Scientist: The surface this nanobody covers is mostly a helical stretch of a prefoldin subunit from Digenea, where greasy side chains lie among polar ones.

The target sequence is MSADPEVKRAIEAHRQQTIVANQQINILNAQLEALTMKHRRSELVEQELKALPTETVVYKALGRMFLRKSVNTITEDILKERLIIDNNMETLKVKICSLQKNKEAVSSNLSESKEALRELLSSKQQA

The starting nanobody is QVQLQESGGGLVQAGGSLRLSCAASGRTFSQYIMGWFRQAPGKEREFVATVNSFGTKTVYADFVKGRFTLSRDNAKNMVYLQMNSLKPEDTAVYYCGALDPFLATLLYGGYQYWGQGTQVTVSS

Predicted starting complex, target first:
Amino acid sequence: MSADPEVKRAIEAHRQQTIVANQQINILNAQLEALTMKHRRSELVEQELKALPTETVVYKALGRMFLRKSVNTITEDILKERLIIDNNMETLKVKICSLQKNKEAVSSNLSESKEALRELLSSKQQA
Amino acid sequence: QVQLQESGGGLVQAGGSLRLSCAASGRTFSQYIMGWFRQAPGKEREFVATVNSFGTKTVYADFVKGRFTLSRDNAKNMVYLQMNSLKPEDTAVYYCGALDPFLATLLYGGYQYWGQGTQVTVSS
């Protein structure tokens, strides 16, 4: 199989690149899942706030302090925070997509390298 | 770091329109969440509108509902606030702000960079 050391080295390099890409994609997918959960919790909190009378006073924890806020102010804060969550989710999706495209390119190059090796070995067999 | 310069303010009659512009200079404009805030004399600066770094999502303050439209052009490093159906209570200095979403988790979501402001005056 490995008649040419340079081809064998290229095949192994492609495999290592695929392993690294898969590891990175798994990490980013885990981060994306965590942000998706935060996004869903934010939506549920907004729904609960909409059920409260507009004059309701809500306290928001900030470390060891509590900030007194109206329902409208808390709702606006939630929407602004969710926009940050959405921004970070979109950034992760773009990065995951880029890594997946790179992995597909590496896989295609590996297949081409293996096919070129098979063709070379076939032509030498007839000699 | 980013530097911001607002323009497009002025005097307009109630019911009129203005378009505010924010020109950004410095590195990596496309990474920032951008927003508009306003401050009337003797009042606290209040949120008007924000747009994500991709230009795909916006949040408006409740008082804006349908009157203002926020957009951005990442190729030109510009943010625009189209203000229609203006009311005298919209009179304020309008500030463009930039928020680094990475730093937002460290600074409790505060905007880090601000322009000098542009005056909007709506006469009755």
């Amino acid at each position: 199989m490995s008649a040419d050391p340079e081809v064998k080295r290229a095949i192994e390099a492609h495999r290592q690149q695929t392993i690294v890409a898969n590891q990175q994609i798994n990490i980013l997918n885990a981060q994306l899942e965590a942000l998706t959960m935060k996004h869903r919790r934010s939506e549920l909190v907004e729904q609960e706030l909409k059920a409260l009378p507009t004059e309701t006073v809500v306290y928001k924890a900030l470390g060891r302090m509590f900030l007194r806020k109206s329902v409208n102010t808390i709702t606006e804060d939630i929407l602004k925070e969710r926009l940050i969550i959405d921004n970070n989710m979109e950034t992760l999706k773009v990065k995951i997509c880029s890594l997946q495209k790179n992995k597909e390119a590496v896989s295609s190059n590996l297949s081409e390298s293996k096919e070129a090796l098979r063709e070379l070995l076939s032509s030498k067999q007839q000699a | 770091q980013v530097q911001l310069q607002e323009s497009g303010g002025g005097l307009v009659q109630a019911g009129g329109s203005l378009r505010l512009s924010c020109a950004a200079s410095g590195r990596t404009f496309s990474q920032y969440i951008m927003g508009w805030f306003r401050q009337a004399p003797g009042k606290e600066r209040e949120f008007v509108a924000t747009v994500n770094s991709f230009g795909t999502k916006t949040v408006y303050a409740d008082f804006v509902k349908g009157r203002f439209t926020l957009s951005r052009d990442n190729a030109k490093n510009m943010v625009y606030l189209q203000m229609n159906s203006l009311k005298p209570e919209d009179t304020a200095v309008y500030y463009c702000g930039a928020l680094d979403p990475f730093l937002a988790t460290l600074l409790y979501g505060g905007y880090q960079y601000w322009g000098q402001g542009t005056q909007v005056t709506v006469s009755s």

Numbering is sequential along each chain. How do the two meet?

Colleague: Every structure and outcome here is a computed prediction, untested by experiment. The binder's Ile33 in CDR1, Asn52 and Val59 in CDR2, and Leu99 and Ala104 in CDR3 gather around the target's Leu83 and Ile84. CDR2 also reaches the target's Asp86, Asn87 and Glu90, while framework Phe47 rests against its Glu76 and Lys80.

Scientist: Imagine a mutant with threonine in place of Ser53 and arginine in place of Val59, both in CDR2. How does its affinity compare?

Colleague: Predicted affinity is far lower, with no reliable pose. Ser53 normally hydrogen-bonds to the target's Asn87, and Val59 lies against its Leu79 and Leu83. Threonine keeps a hydroxyl, so I suspect the charged arginine beside those leucines, though the changes come together.

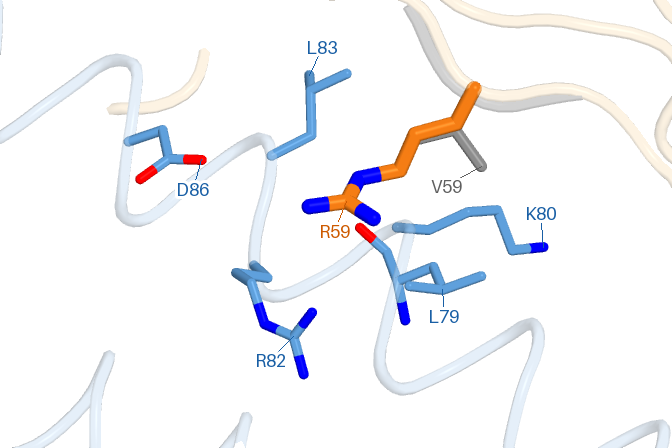
Arginine in place of Val59, laid onto the earlier pose near target Leu79 and Leu83, with the old side chain gray, the new orange and target residues blue. The close-ups each come from a single predicted structure, whose polar contacts are dashed; only those that persist from model to model count as bonds in the text.

Scientist: Does tyrosine in place of Asn52 make the binder stick better?

Colleague: No, predicted binding is much worse. Asn52 sits against the target's Leu83, and the mutant finds no convincing placement. An aromatic ring may be too large there.

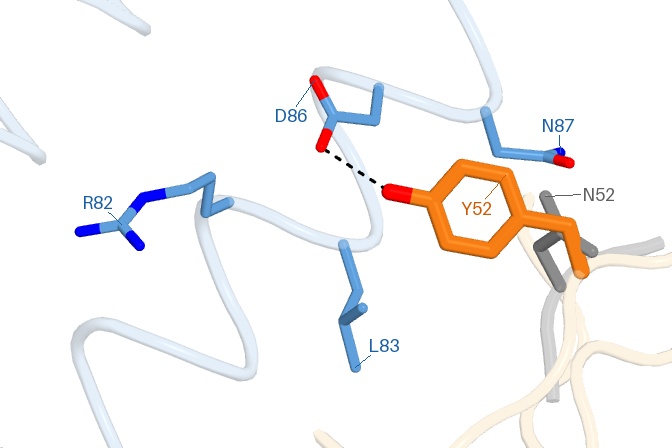
Tyrosine in place of Asn52, with target Leu83, Asp86 and Asn87.

Scientist: Do proline in place of Ser53 and serine in place of Lys57, also in CDR2, reduce the hold?

Colleague: Yes, the modelled hold drops sharply and the pose becomes uncertain. Proline lacks the hydroxyl and backbone NH that serine can offer the target's Asn87, and serine cannot reproduce Lys57's salt bridge to the target's Asp86. Their separate costs are unknown.

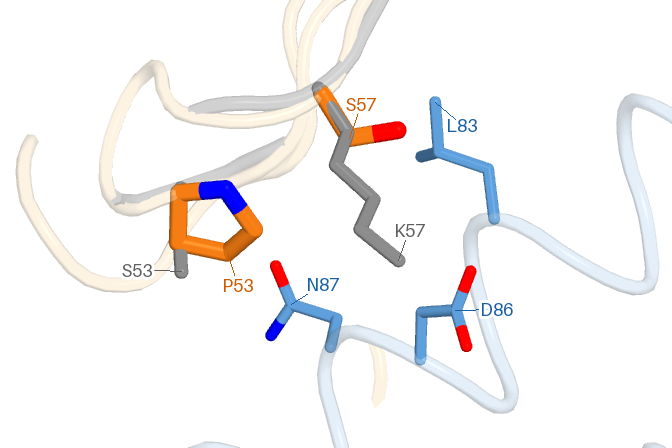
Proline and serine in place of Ser53 and Lys57, overlaid on the earlier pose near target Asp86 and Asn87.

Scientist: How does affinity compare with aspartate in place of Ser53 and arginine in place of Lys57?

Colleague: It is predicted to be far lower, without a dependable pose. Arginine keeps the charge that pairs with the target's Asp86. Aspartate seems the likelier problem, bringing negative charge near that acid and removing a hydroxyl beside the target's Asn87.

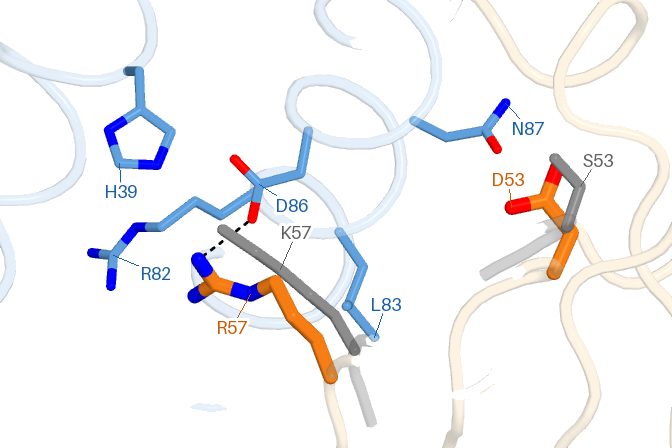
Aspartate and arginine in place of Ser53 and Lys57, with target Asp86 and Asn87.

Scientist: Does isoleucine in place of Phe54, in CDR2, improve binding?

Colleague: No, computed binding is much weaker, and no clear pose emerges. The phenylalanine lies across the target's Asn87 and Glu90. Isoleucine is also hydrophobic, so the ring's broad, flat shape probably matters.

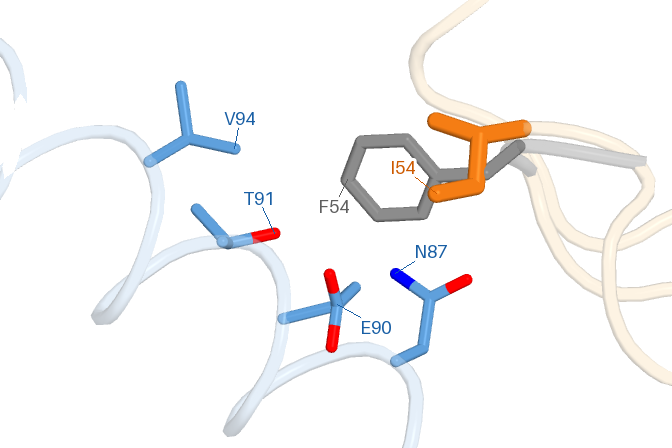
Isoleucine in place of Phe54, superimposed on the earlier pose near target Asn87 and Glu90.

Scientist: Do tyrosine in place of Asn52 and glutamine in place of Ser53 loosen the grip?

Colleague: Yes, greatly, according to the prediction, which cannot settle where the binder sits. Both residues facing the target's Leu83 and Asn87 grow larger. Tyrosine alone is already damaging, so this says little about glutamine.

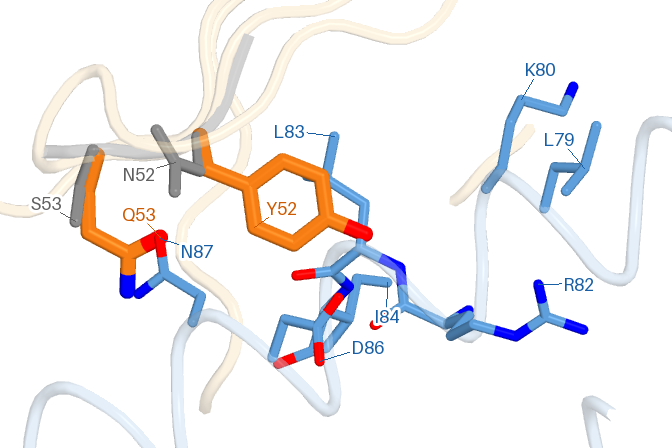
Tyrosine and glutamine in place of Asn52 and Ser53, laid onto the earlier pose near target Leu83 and Asn87.

Scientist: Picture threonine in place of Ile33 and leucine in place of Ser53. What happens to affinity?

Colleague: Expected affinity falls a long way, with no trustworthy pose. Ile33 spans the target's Leu83, Ile84 and Asn87, and threonine offers them less hydrophobic surface. Leucine's side chain cannot hydrogen-bond to that asparagine. Either could be responsible.

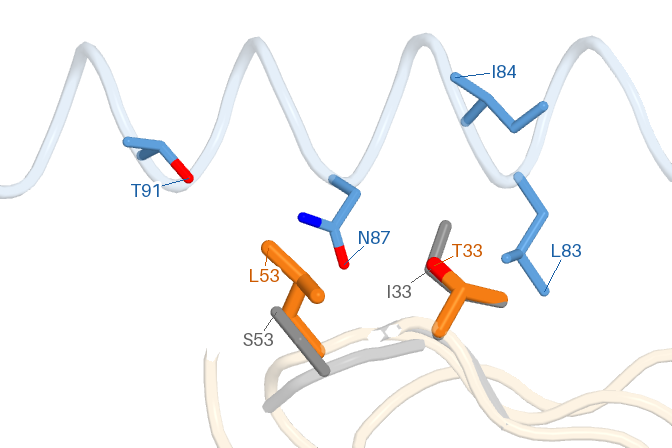
Threonine and leucine in place of Ile33 and Ser53, overlaid on the earlier pose near target Leu83, Ile84 and Asn87.

Scientist: Does the binder stick better with alanine in place of Lys57 and, in CDR3, tyrosine in place of Leu107?

Colleague: Yes, predicted binding improves, and this mutant becomes the working design. The salt bridge to the target's Asp86 disappears, and alanine only grazes its Leu83. Neither residue at binder position 107 makes a lasting contact. The contacts don't explain the gain, but the salt bridge appears dispensable.

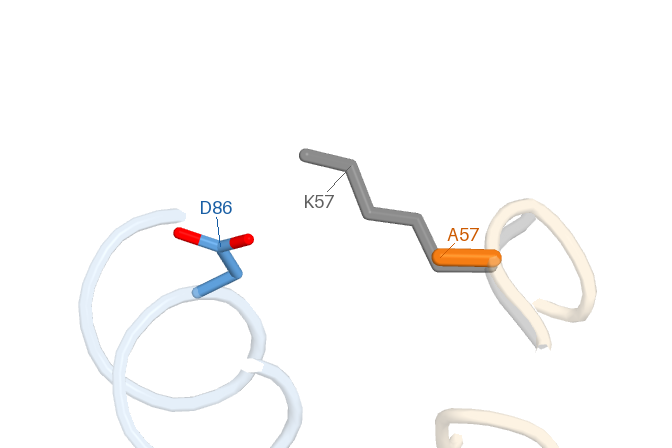
Alanine in place of Lys57, with target Asp86.

Scientist: Do threonine in place of Ser53 and alanine in place of Leu106, in CDR3, weaken that design's hold?

Colleague: No, the modelled hold becomes firmer, and both changes join the working design. Threonine keeps the hydrogen bonds to the target's Asn87 and adds packing against it, plausibly through its methyl group. Binder position 106 has no persistent contact before or after, and Ala104 eases off the target's Ile84. Neither change can take sole credit.

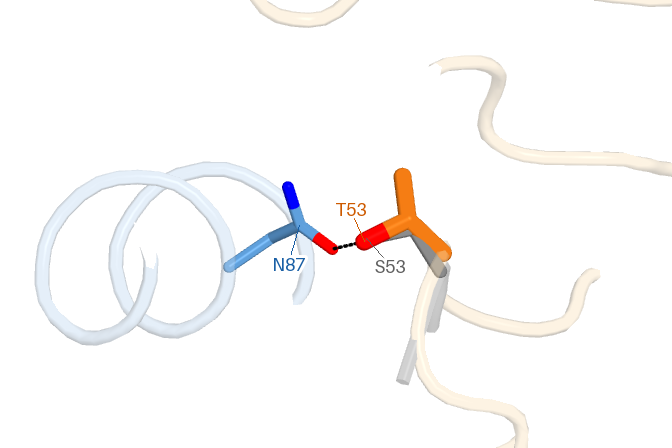
Threonine in place of Ser53, with target Asn87.

Scientist: How does a version with histidine in place of Ile33 and isoleucine in place of Asn52 compare?

Colleague: Its predicted affinity is far lower, and its placement is unresolved. In the working design both residues touch the target's Leu83 and Asn87, and Ile33 also meets its Ile84. A polar ring and a branched hydrocarbon may fit poorly in this shared space.

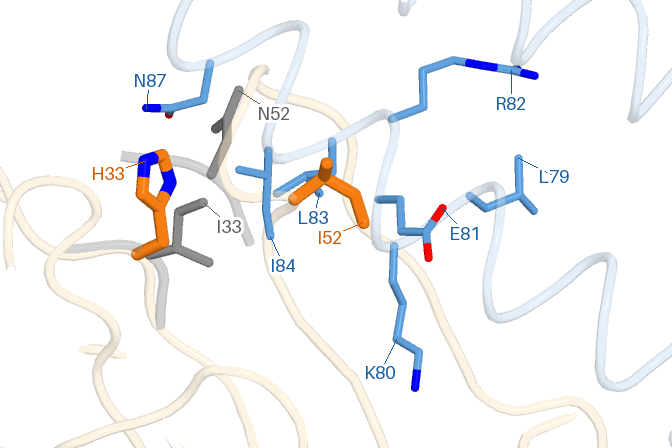
Histidine and isoleucine in place of Ile33 and Asn52, superimposed on the earlier pose near target Leu83, Ile84 and Asn87.

Scientist: Does asparagine in place of Thr50, in CDR2, help binding?

Colleague: No, computed binding is much worse. Both side chains only brush the target's Leu83, although the binder's Phe54 loses its packing against the target's Asn87. Threonine may support the loop's shape, but the contacts leave so large a drop unexplained.

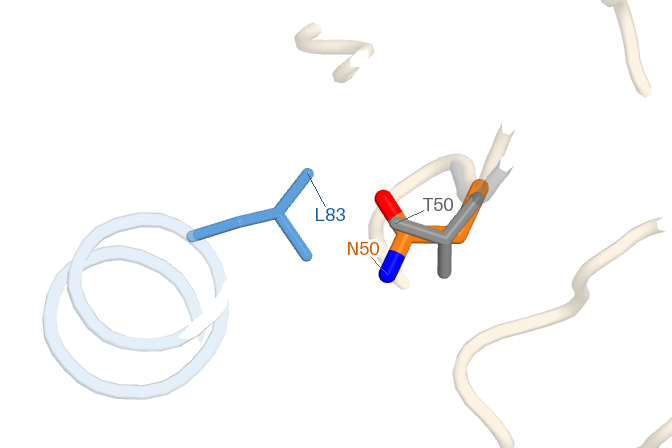
Asparagine in place of Thr50, with target Leu83.

Scientist: Is the hold reduced by tyrosine in place of Asn52 together with lysine in place of Tyr108, in CDR3?

Colleague: Yes, the predicted hold is greatly reduced, with no credible pose. Tyr108 has no regular target contact in the working design, whereas Asn52 nestles against the target's Leu83 and Asn87. Crowding by tyrosine there would fit every mutant carrying it, leaving lysine's effect unknown.

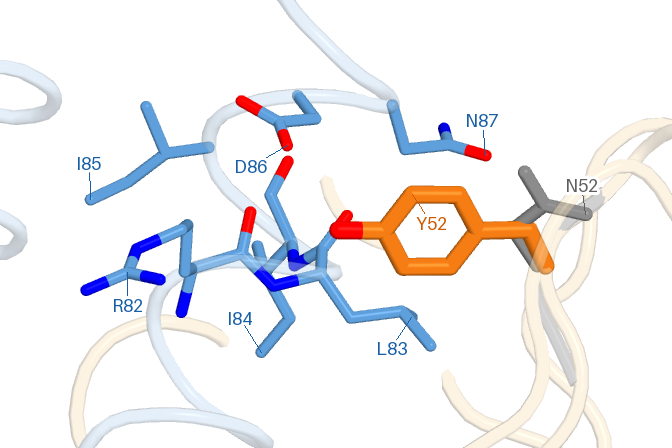
Tyrosine in place of Asn52, laid onto the earlier pose near target Leu83 and Asn87.

Scientist: Suppose we have tryptophan in place of Val59 and isoleucine in place of Leu99. Where does affinity land?

Colleague: Far below the working design's, in a prediction that gives no firm pose. Leu99 touches the target's Ile84, and isoleucine is a modest change. Tryptophan is much bulkier than the valine against the target's Leu79 and Leu83, making it my main suspect.

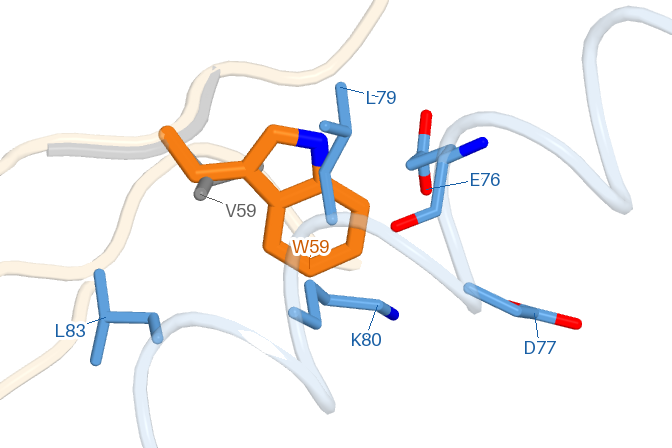
Tryptophan in place of Val59, overlaid on the earlier pose near target Leu79, Lys80 and Leu83.

Scientist: Does valine in place of Leu99 make it stick better?

Colleague: No, predicted binding stays roughly where it is. The shorter side chain no longer reliably reaches the target's Ile84, suggesting that this contact contributes little. The working design keeps leucine.

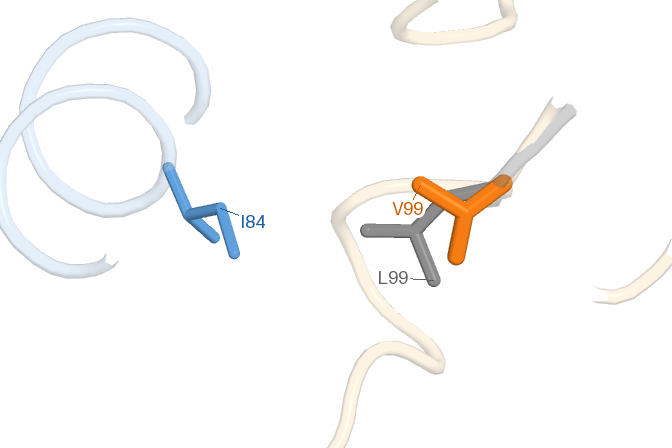
Valine in place of Leu99, with target Ile84.

Scientist: Do aspartate in place of Val59 and asparagine in place of Phe102, in CDR3, reduce the hold?

Colleague: Yes, the computed hold is far weaker and the pose is undetermined. Phe102 only skims the target's Asn88, while Val59 covers its Leu79 and Leu83, where burying an acid would be costly. Arginine, tryptophan and aspartate all seem to suit that patch poorly, though each comes with another change.

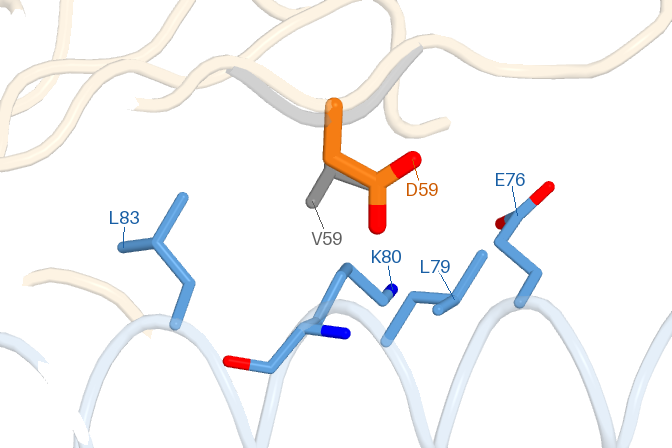
Aspartate in place of Val59, superimposed on the earlier pose near target Leu79 and Leu83.

Scientist: Imagine serine in place of Thr53 and leucine in place of Ala104. How does that compare?

Colleague: Predicted affinity is comparable, so the working design stands. Serine keeps the hydrogen bonds to the target's Asn87 but loses the packing. Leucine gives up alanine's faint touch on the target's Ile84, and the binder's Tyr107 gains a hydrogen bond to the target's Asn88. These effects may offset each other, or all be small.

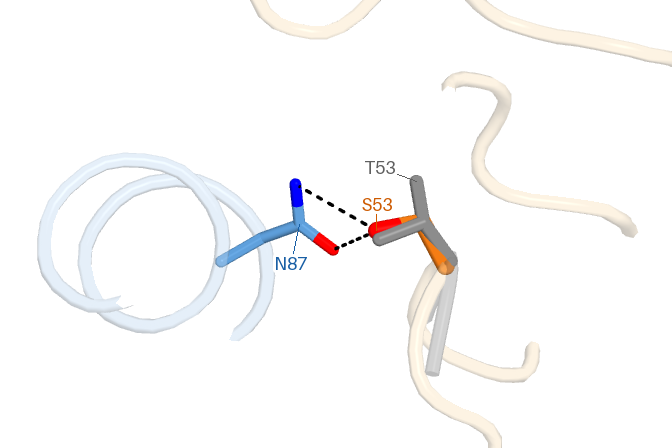
Serine in place of Thr53, with target Asn87.

Scientist: Does phenylalanine in place of Tyr108 improve binding?

Colleague: No, modelled binding is about the same, and tyrosine stays. The previously unengaged ring now meets the target's Lys60. The binder's Ala104 regains packing on the target's Ile84, while Phe54 slips off the target's Asn87. The hydroxyl seems unimportant.

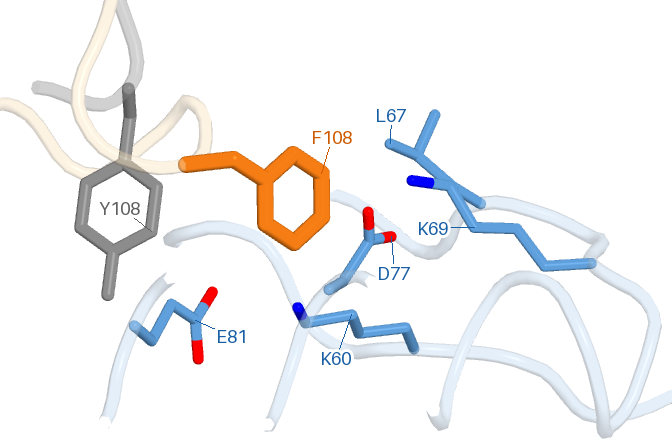
Phenylalanine in place of Tyr108, with target Lys60 and neighboring residues.

Scientist: Does glutamate in place of Ala104 weaken the hold?

Colleague: No, the predicted hold becomes firmer, and the working design takes this change. Glutamate trades a glancing contact with the target's Ile84 for one with its Lys38. Opposite charges may help, though no salt bridge appears. The gain could be indirect: the binder's Phe102 now packs against the target's Leu92, and Tyr107 against the target's Lys38 and Ile85, while Leu99 leaves the target's Ile84.

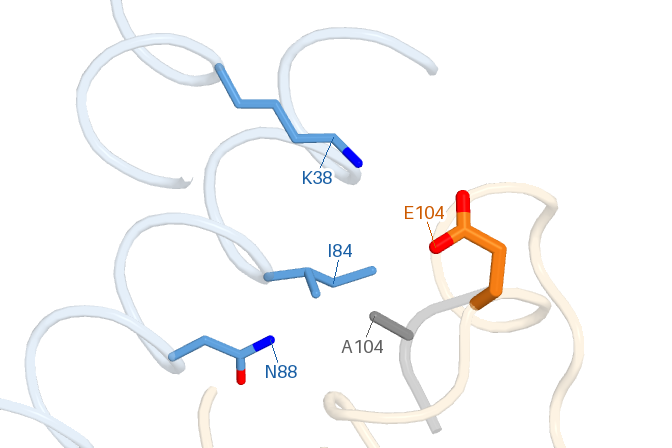
Glutamate in place of Ala104, with target Lys38, Ile84 and Asn88.

Scientist: Which design comes out best overall?

Colleague: That one, carrying Thr53, Ala57, Glu104, Ala106 and Tyr107. It is predicted to bind far better than the start, with moderate confidence in its interface.

Its sequence is QVQLQESGGGLVQAGGSLRLSCAASGRTFSQYIMGWFRQAPGKEREFVATVNTFGTATVYADFVKGRFTLSRDNAKNMVYLQMNSLKPEDTAVYYCGALDPFLETAYYGGYQYWGQGTQVTVSS

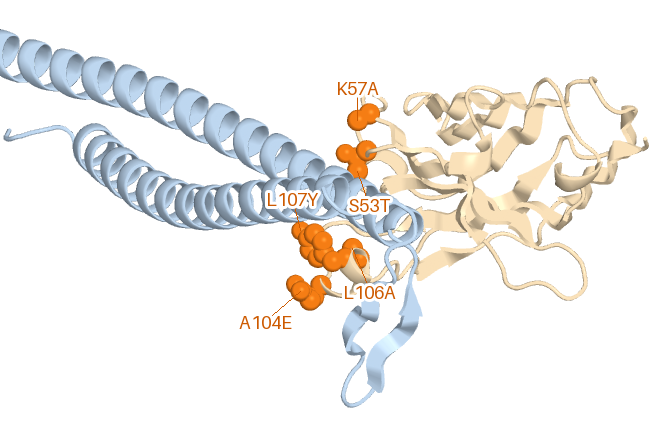
The final complex, with the target pale blue, the binder pale orange and side chains that differ from the start as orange spheres.

Scientist: So what does this target want from a binder?

Colleague: The predictions favor compact hydrophobic side chains, the binder's Ile33 and Val59, over the target's Leu79, Leu83 and Ile84, with Phe47 alongside on the target's Glu76 and Lys80. Around the target's Asn87, they favor the binder's modestly sized Asn52, a small hydroxyl side chain at 53 and a flat ring at 54.

In CDR3, they favor Glu104 near the target's Lys38. In that arrangement the binder's Pro101 backbone and Tyr107 hydrogen-bond to the target's Asn88, while Phe102, Ala106 and Tyr107 cover the target's Ile84, Ile85, Thr91 and Leu92 between them. Binder positions 57, 99 and 108 appear more forgiving.

The clearest things to avoid in the binder are tyrosine at 52, isoleucine at 54 and asparagine at 50. On the weaker evidence of paired changes, the predictions also disfavor polar residues at 33, losing the hydroxyl at 53, and charge or bulk at 59.